User: How does a small helical protein hold on to a surface where greasy side chains lie among charged groups and exposed backbone? The target is a nucleotidyl transferase domain-containing protein, possibly just one domain of it, and the binder is a 66-residue minibinder.

Target: MINVIVPMAGRGKRFADVGYQKPKPFIDVLGKPMILKVVDNLFVNGDVSYTFICLSSFFEEYGEEFKSLLVDNGTKFNIVQVDKVTEGAACTVLFAKDIINNDNEMIIANCDQLVLDYNFMNHSINFYREEKADGGILCFLNNHPKWSYVSIDSNLCIMKVVEKQVISNIATVGVYYYRKGKYFVDSAEEMISSNFRVNNEFYVAPAFNNMICRNQKIVPYMINKMVGLGTPEDLEVYKNRAKQ

Starting binder: MTDEEQIVYDFQEGVQEAQENDLSVEELKQILKERQKKFKNKKKSSQTMTTFLILLRQYKFLKANQ

Computed backbone of the complex, before any changes:
Amino acid sequence: MINVIVPMAGRGKRFADVGYQKPKPFIDVLGKPMILKVVDNLFVNGDVSYTFICLSSFFEEYGEEFKSLLVDNGTKFNIVQVDKVTEGAACTVLFAKDIINNDNEMIIANCDQLVLDYNFMNHSINFYREEKADGGILCFLNNHPKWSYVSIDSNLCIMKVVEKQVISNIATVGVYYYRKGKYFVDSAEEMISSNFRVNNEFYVAPAFNNMICRNQKIVPYMINKMVGLGTPEDLEVYKNRAKQ
Amino acid sequence: MTDEEQIVYDFQEGVQEAQENDLSVEELKQILKERQKKFKNKKKSSQTMTTFLILLRQYKFLKANQ
């Protein structure tokens, strides 16, 4: 049994600012709501459950429509509500602690991106298992400062994760694997208790440094292509690619 | 574009070519070596070698599990 956790408790202000009437998860992406595109992209073989973490205000207005979309899509899901915007995605994921604080494999995935490599979820999970990794980070080759980066040791394992600072050629994609969900919980709680923030937020990726400090094995899985959907500009890039 | 940026794109293209054409691990290794040779900036060779080895490890896994 694998838990896929999709934090979506942000404000989505950038789409609202340019006149979109629907919240980001419900914005149309080539004939489907964005969140369904994302869920289909995060397909995992076998026993998997998708946990969406959303604002109560979003759920009150859109919750029945959202559940209907997931049921119609055949998605096994849970909904976890948070009352207000949290201090970062790591905090948001911890609201699912009762679901993830165990020995089951867990993946944290962004709600506003698509990875285009064939069968990347299943290939990466199988790769992490074969490597006997305690964690895994989807990565791609890049050098733009908007991404988070990893450094690699002589055993080809991740030795450091830095949010939004170019320390290598290996950028992170927001798909984070944990052999056990309790590994994330322990590391994220340690990071939060030590008040480690970037841009005043508790991000998911830096919590891997706490696992590394415990001598846990973290490996990268390289992908070739991904598309962001998190801004109107990103969405236009994706739509233009589809016309080709 | 810097030499490092170009090496990044060339490696990505090489892996995509290998996947699309179902090339062997040795064929991919040769492609990546040839793409690395286009760039004479040895200051980045350690990071380039690490990237090379990561891509090969993963491709070996994918070929073995077809």
């Amino acid at each position: 049994m694998i838990n896929v956790i999709v934090p979506m408790a942000g404000r989505g202000k950038r789409f609202a600012d340019v006149g979109y009437q629907k919240p980001k998860p419900f914005i149309d992406v080539l004939g489907k709501p964005m969140i369904l595109k994302v869920v289909d992209n995060l397909f995992v073989n076998g026993d998997v459950s998708y946990t969406f973490i959303c604002l109560s205000s979003f759920f009150e207005e859109y919750g029945e429509e959202f559940k209907s979309l997931l049921v119609d899509n055949g998605t096994k899901f849970n909904i976890v509500q948070v009352d207000k915007v949290t201090e970062g995605a790591a905090c948001t994921v911890l609201f699912a602690k009762d679901i993830i604080n165990n020995d089951n494999e867990m993946i944290i995935a962004n709600c506003d991106q698509l990875v285009l490599d064939y069968n990347f979820m299943n290939h990466s999970i199988n790769f992490y298992r074969e490597e006997k990794a305690d964690g895994g980070i989807l990565c791609f080759l890049n050098n733009h400062p908007k991404w988070s980066y990893v450094s690699i040791d002589s055993n080809l394992c991740i030795m450091k994760v830095v949010e939004k600072q170019v320390i290598s050629n290996i950028a992170t994609v927001g798909v984070y694997y944990y052999r056990k969900g309790k590994y994330f919980v322990d590391s994220a709680e340690e990071m939060i208790s030590s008040n480690f923030r970037v841009n005043n937020e508790f991000y998911v990726a830096p919590a891997f440094n706490n696992m590394i400090c415990r001598n846990q094995k973290i490996v990268p899985y390289m992908i070739n292509k991904m598309v962001g959907l998190g801004t109107p500009e990103d969405l236009e890039v994706y739509k233009n690619r589809a016309k080709q | 574009m810097t030499d490092e940026e170009q090496i990044v794109y060339d490696f990505q293209e090489g892996v995509q070519e290998a996947q699309e054409n179902d090339l062997s691990v040795e064929e991919l290794k040769q492609i990546l070596k040839e793409r690395q040779k286009k760039f004479k900036n040895k200051k980045k060779s350690s990071q380039t070698m690490t990237t090379f080895l990561i891509l090969l490890r993963q491709y070996k896994f994918l070929k073995a599990n077809q």

Advisor: It has to cover the nonpolar patches while offering partners to the polar groups it takes away from water. Here the binder's first helix lies by target L141, N143 and N169, and its third runs across I152, L156 and M222 toward F127 and E131. All the structures and effects I describe are computed predictions, and real binding may differ. Each mutant is compared with the template, the best design so far.

User: Does Q58L, in the binder's third helix, leave binding unchanged?

Advisor: No, predicted binding drops sharply. Q58 rests against target Y221 and M222 and hydrogen-bonds to the M222 backbone. Leucine touches both residues but cannot make that bond, which probably leaves a backbone group covered without a partner.

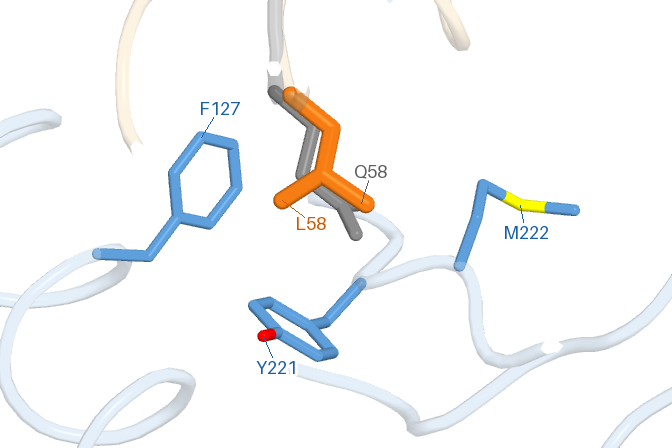
Q58L near target F127, Y221 and M222, with the old side chain in gray, the new in orange and target residues in blue. Dashes in these pictures mark polar contacts in a single prediction; the description keeps to bonds found in a majority of the models.

User: Would Q12K, in the first helix, bind more weakly than the template, or more strongly?

Advisor: Probably neither; the predictions are roughly equal. Glutamine and lysine both lean on target L141, presumably through their methylene groups. The template keeps Q12.

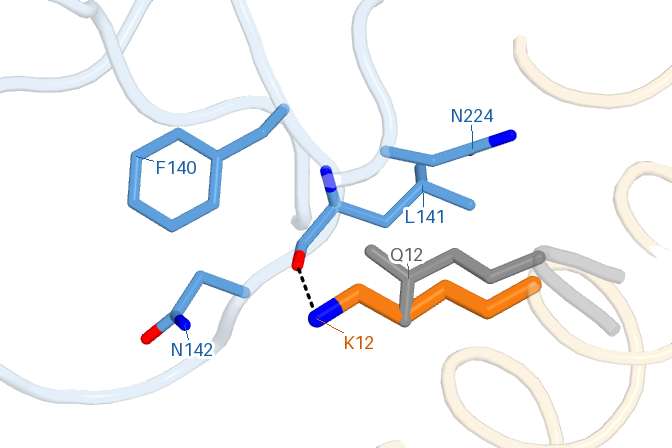
Q12K beside target F140, L141, N142 and N224.

User: Would Q12D hurt the binder's grip?

Advisor: Yes, it is expected to weaken binding greatly. Aspartate has no lasting contact with the target, and binder E5 also loses its hydrogen bond to target N143. A short, charged side chain seems a poor way to cover L141.

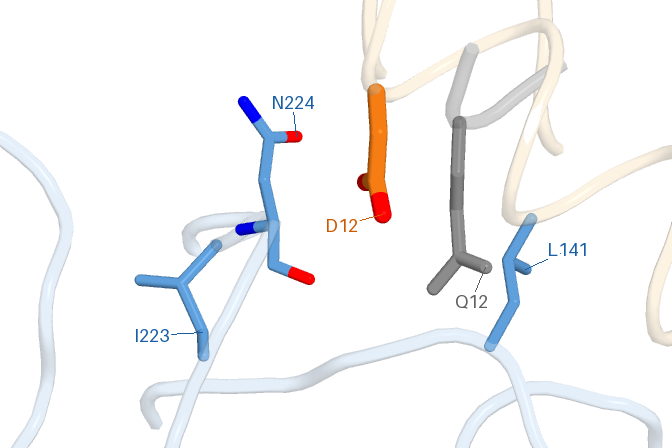
Q12D with target L141, I223 and N224.

User: Categorise Q47E, in the third helix: affinity-enhancing, affinity-reducing or affinity-neutral.

Advisor: Affinity-neutral, as modelled. Q47 touches target S168. Glutamate keeps that contact, reaches N169 and hydrogen-bonds to its backbone. The additions bring no clear gain, perhaps because water competes well for this polar loop, and Q47 stays.

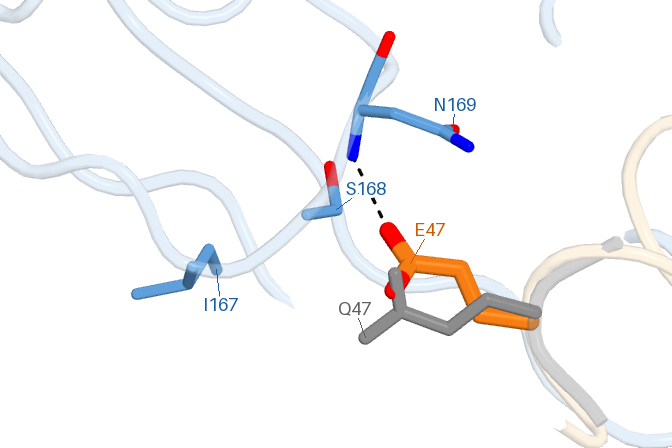
Q47E by target I167, S168 and N169.

User: Does T48A, next door, reduce affinity?

Advisor: No, predicted affinity increases. Neither threonine nor alanine makes steady contact with the target, so contacts don't explain it. Alanine suits a helix better than beta-branched threonine and may steady the third helix. T48A joins the template.

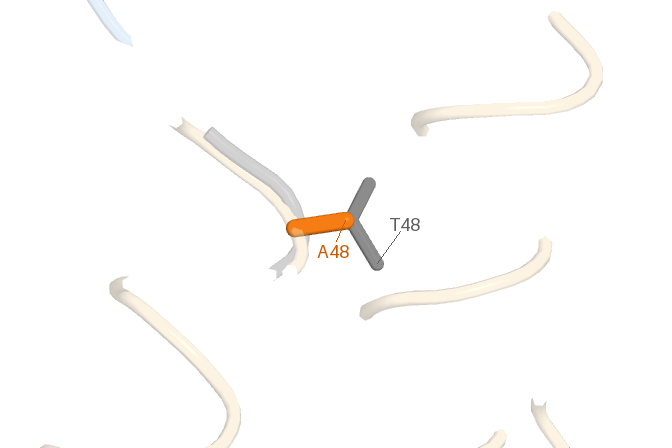
T48A, with no target residue close enough to be drawn.

User: I'd welcome your opinion on whether I54L pushes affinity up or down.

Advisor: Neither direction, the prediction suggests. Binder I54 sits in a nonpolar patch formed by target I152, L156, P220 and M222. Leucine gives up M222 but keeps the rest, apparently covering the patch well enough.

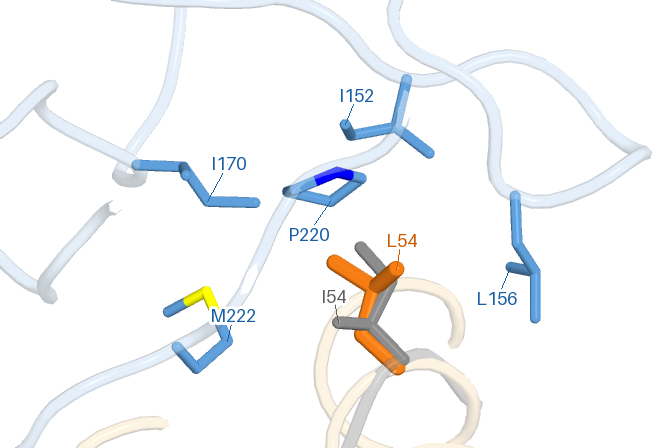
I54L among target I152, L156, I170, P220 and M222.

User: Does the smaller I54V leave binding unchanged?

Advisor: Yes, predicted binding is about the same. Valine retains target L156 and M222 while losing I152 and P220. The patch seems to accept aliphatic side chains of several shapes, and the template keeps isoleucine.

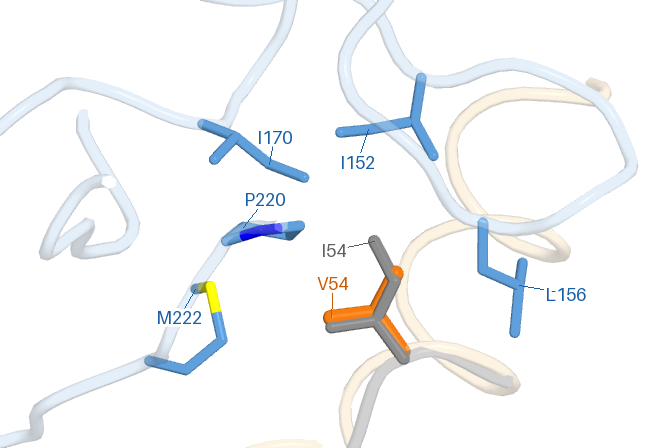
I54V among target I152, L156, I170, P220 and M222.

User: Would the L53K mutant bind more weakly or more strongly?

Advisor: Most likely the two are about equal in the model. Binder L53 touches target L156, and so does lysine. Its hydrocarbon stem can plausibly stand in for leucine while the charge stays in water. The mutation is not adopted.

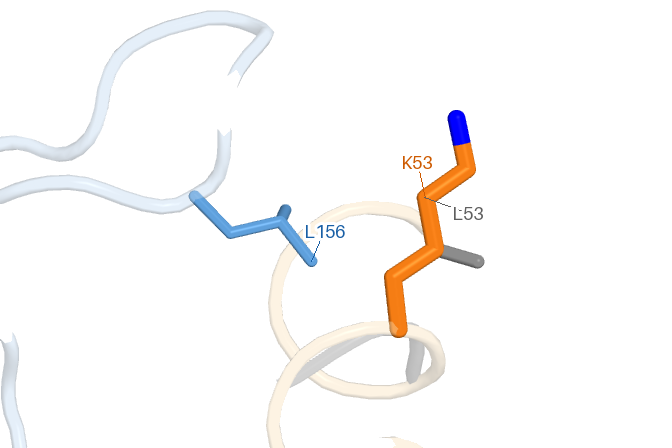
L53K next to target L156.

User: With T48A in place, would Q47E hurt the grip?

Advisor: No, computed binding holds steady. In this template Q47 already touches target S168 and hydrogen-bonds to the N169 backbone. Glutamate does the same and rests a little more on N169, so little changes.

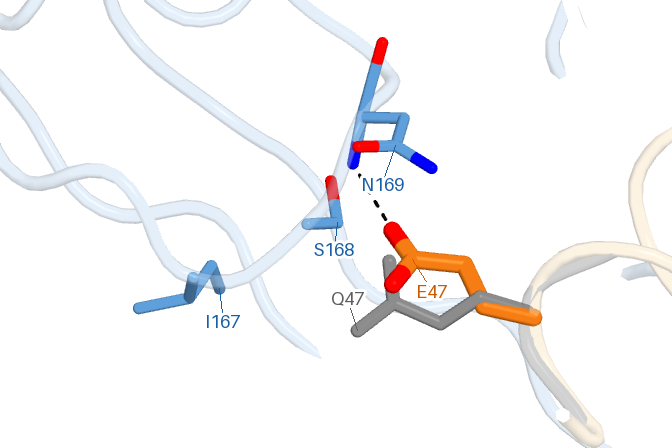
Q47E in the T48A template, with target I167, S168 and N169.

User: How would you categorise Q47T: enhancing, reducing or neutral?

Advisor: Neutral for predicted affinity. The shorter threonine loses target S168 and the backbone hydrogen bond, and only grazes N169. Since that costs nothing evident, these contacts probably contribute little. Q47 remains.

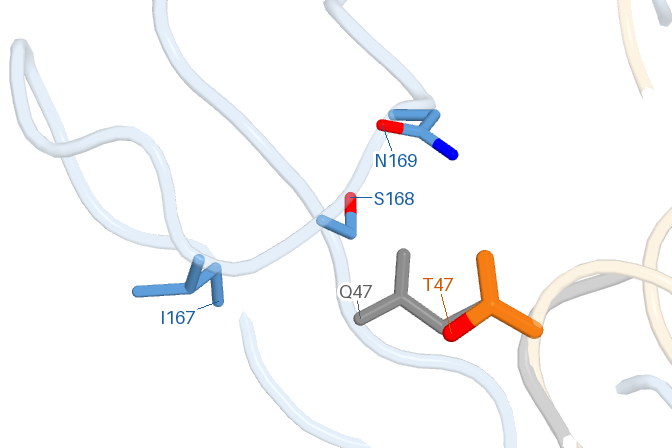
Q47T near target I167, S168 and N169.

User: Does D10S, in the first helix, reduce affinity?

Advisor: No, affinity is predicted to rise. Position 10 has no steady target contact before or after, and binder Q12 actually loses a hydrogen bond and side-chain contact that it had with target N224 in the T48A template. The contacts therefore don't account for the gain, though removing a negative charge might help the helix or the overall electrostatics. The template now carries D10S/T48A.

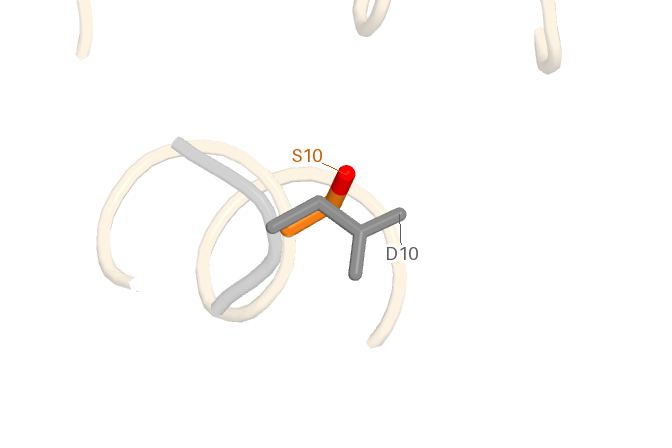
D10S, with no target residue near enough to be shown.

User: In your opinion, does Q58M push affinity up or down?

Advisor: Down, and a long way, by prediction. Methionine keeps Q58's contacts with target Y221 and M222 but not the hydrogen bond to the M222 backbone. Elsewhere, binder Y9 loses a hydrogen bond it makes to the L141 backbone in this template. New contacts from binder E4, T51 and F61 to target N169, L141 and H123, respectively, do not compensate. Leucine and methionine both lack glutamine's amide, which points to its bond as the important feature.

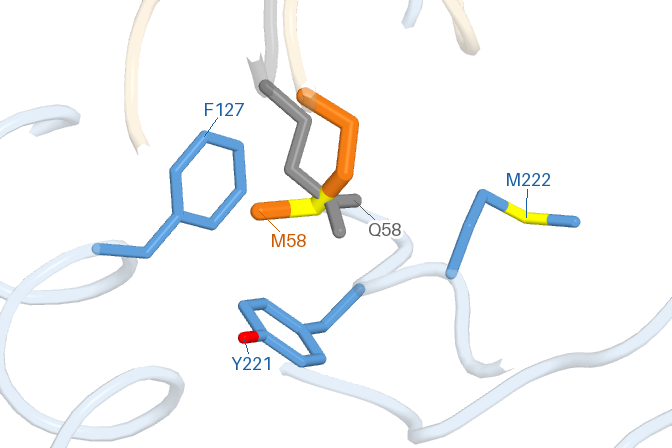
Q58M near target F127, Y221 and M222.

User: Does R57G leave binding unchanged?

Advisor: No, modelled binding goes down. Binder R57 lies against target F127 and L156, forms a salt bridge with E131 and hydrogen-bonds to the L156 backbone. Glycine loses all of this and may also loosen the helix, so the cost can't be assigned to any one interaction.

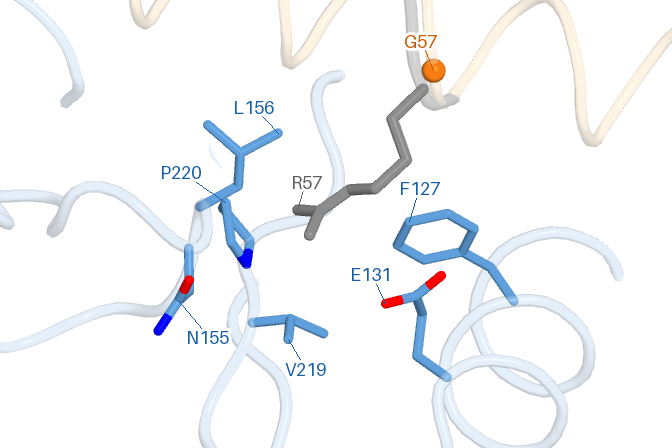
R57G with target F127, E131, N155, L156, V219 and P220.

User: In the D10S/T48A template, would I54L bind more weakly or more strongly?

Advisor: Probably neither; the prediction is again about level. Leucine holds target I152, L156 and P220 and lets go of M222. Binder Q12 gains contact with target N224, and R57 settles against E131, with no net benefit. I54 stays.

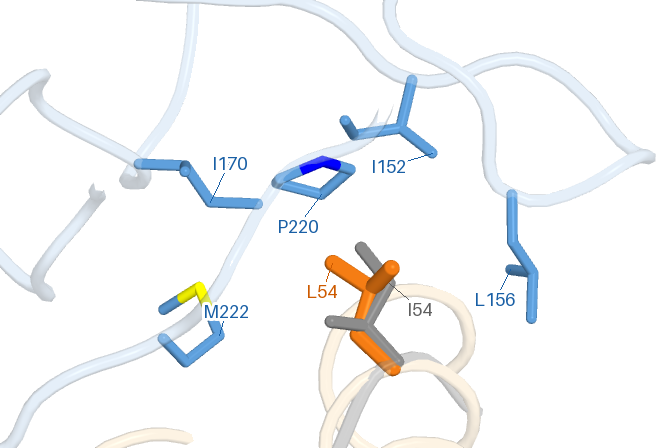
I54L in the D10S/T48A template, among target I152, L156, I170, P220 and M222.

User: Would Y9A, in the first helix, hurt the grip?

Advisor: Yes, binding is expected to weaken. In the template, Y9 covers target L141 and hydrogen-bonds to its backbone. Alanine does neither, and a new contact between binder T51 and L141 does not make up for it. Tyrosine probably suits the spot by pairing a nonpolar ring with a hydroxyl.

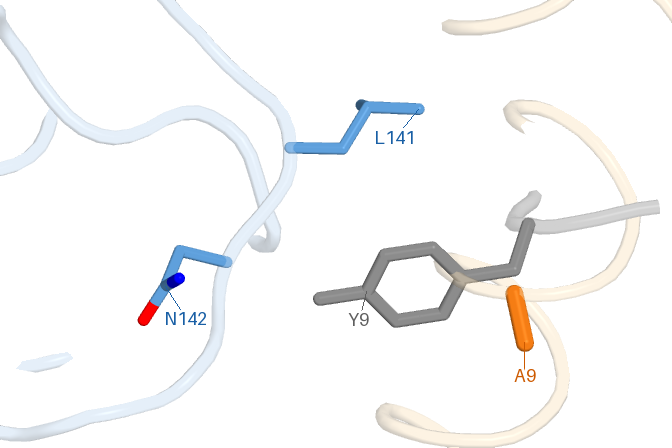
Y9A beside target L141 and N142.

User: Which category fits F61E, in the third helix: enhancing, reducing or neutral?

Advisor: Affinity-reducing, in the prediction. F61 lies on a target helix, against N126, F127 and E130. Glutamate still touches F127 and E130 but puts a negative charge close to both E130 and E131. Repulsion and the missing ring are likely causes. Binder V8 also loses target N169, while Q12 gains hydrogen bonds to N224 and the I223 backbone, which do not offset the loss.

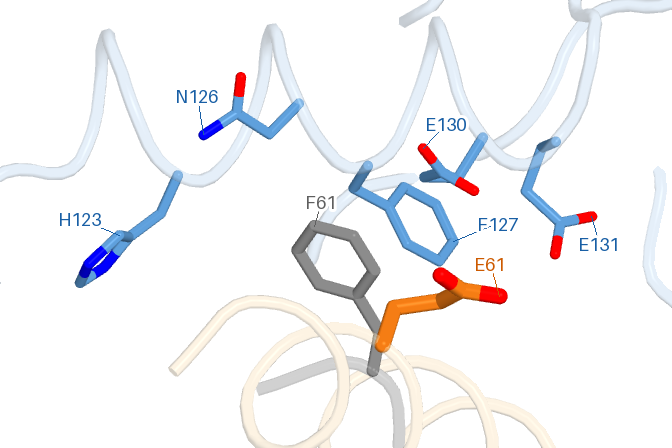
F61E facing target H123, N126, F127, E130 and E131.

User: Does L55M reduce affinity?

Advisor: No, computed affinity seems steady. Binder L55 touches target M222, whereas methionine reaches L141 instead. Trading one nonpolar contact for another appears to come out even, and the template keeps leucine.

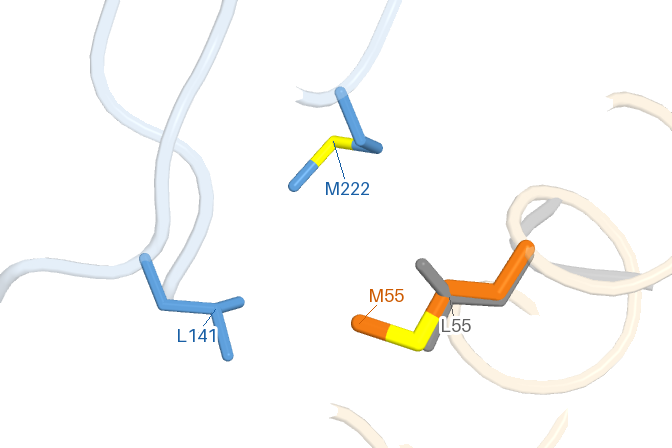
L55M with target L141 and M222.

User: What is your view of Q12K in the D10S/T48A template: affinity up or down?

Advisor: Down, according to the prediction, although it was neutral in the starting binder. Lysine keeps the contact with target L141 and adds a hydrogen bond to its backbone, but binder Y9 loses both its own bond and its contact there. Binder V8 trades target N169 for N142, and T51 gains L141. Lysine may be displacing Y9, which had no steady hold on L141 at the start. That would explain why the same mutation fares differently.

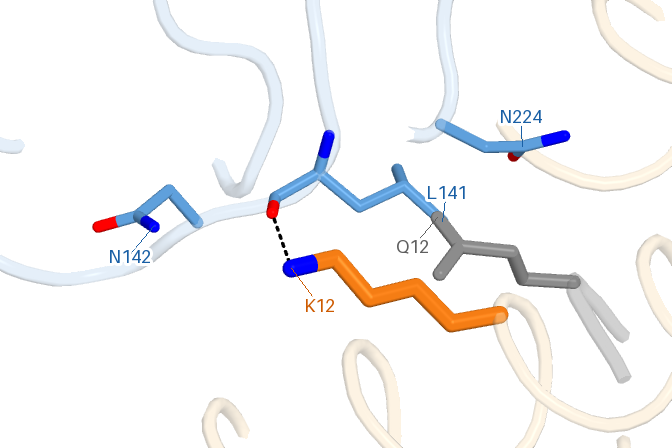
Q12K in the D10S/T48A template, by target L141, N142 and N224.

User: Which design is best overall, and what does this target want from a binder?

Advisor: The best is D10S/T48A, predicted to bind better than the starting design and with a confidently modelled interface.

Its sequence: MTDEEQIVYSFQEGVQEAQENDLSVEELKQILKERQKKFKNKKKSSQAMTTFLILLRQYKFLKANQ

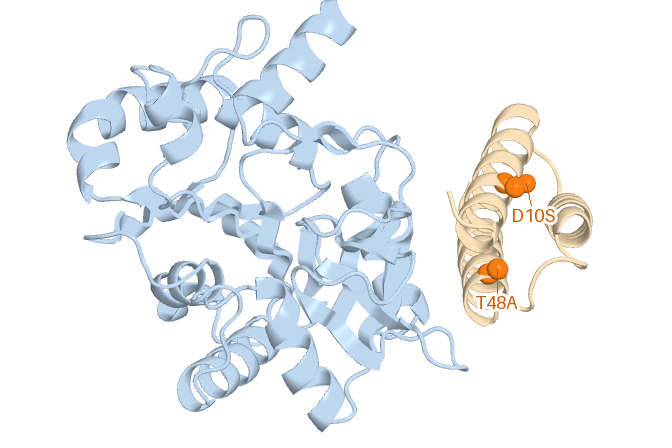
The whole final complex, with the target in pale blue, the binder in pale orange and the side chains changed by D10S/T48A as orange spheres.

The predictions favor a binder that covers the nonpolar surface and also satisfies the target backbone running through it. The clearest case is glutamine at binder position 58, bonded to the M222 backbone. They also favor arginine at 57, reaching E131 and the L156 backbone, and phenylalanine at 61, against F127. On the first helix, they favor tyrosine at 9 and glutamine at 12, both on target L141.

Other positions look more forgiving. Position 54 accepts isoleucine, leucine or valine in the patch around target L156, 55 takes leucine or methionine, 53 takes leucine or lysine, and 47 tolerates glutamine, glutamate or threonine. Both predicted gains, alanine at 48 and serine at 10, come from positions with no steady target contact, so residues outside the interface deserve attention too.

The predictions argue against a purely nonpolar side chain at 58, stripping the side chain from 9 or 57, and placing an acid at 61 beside target E130 and E131. At position 12 they disfavor aspartate, and also lysine once Y9 is engaged with L141.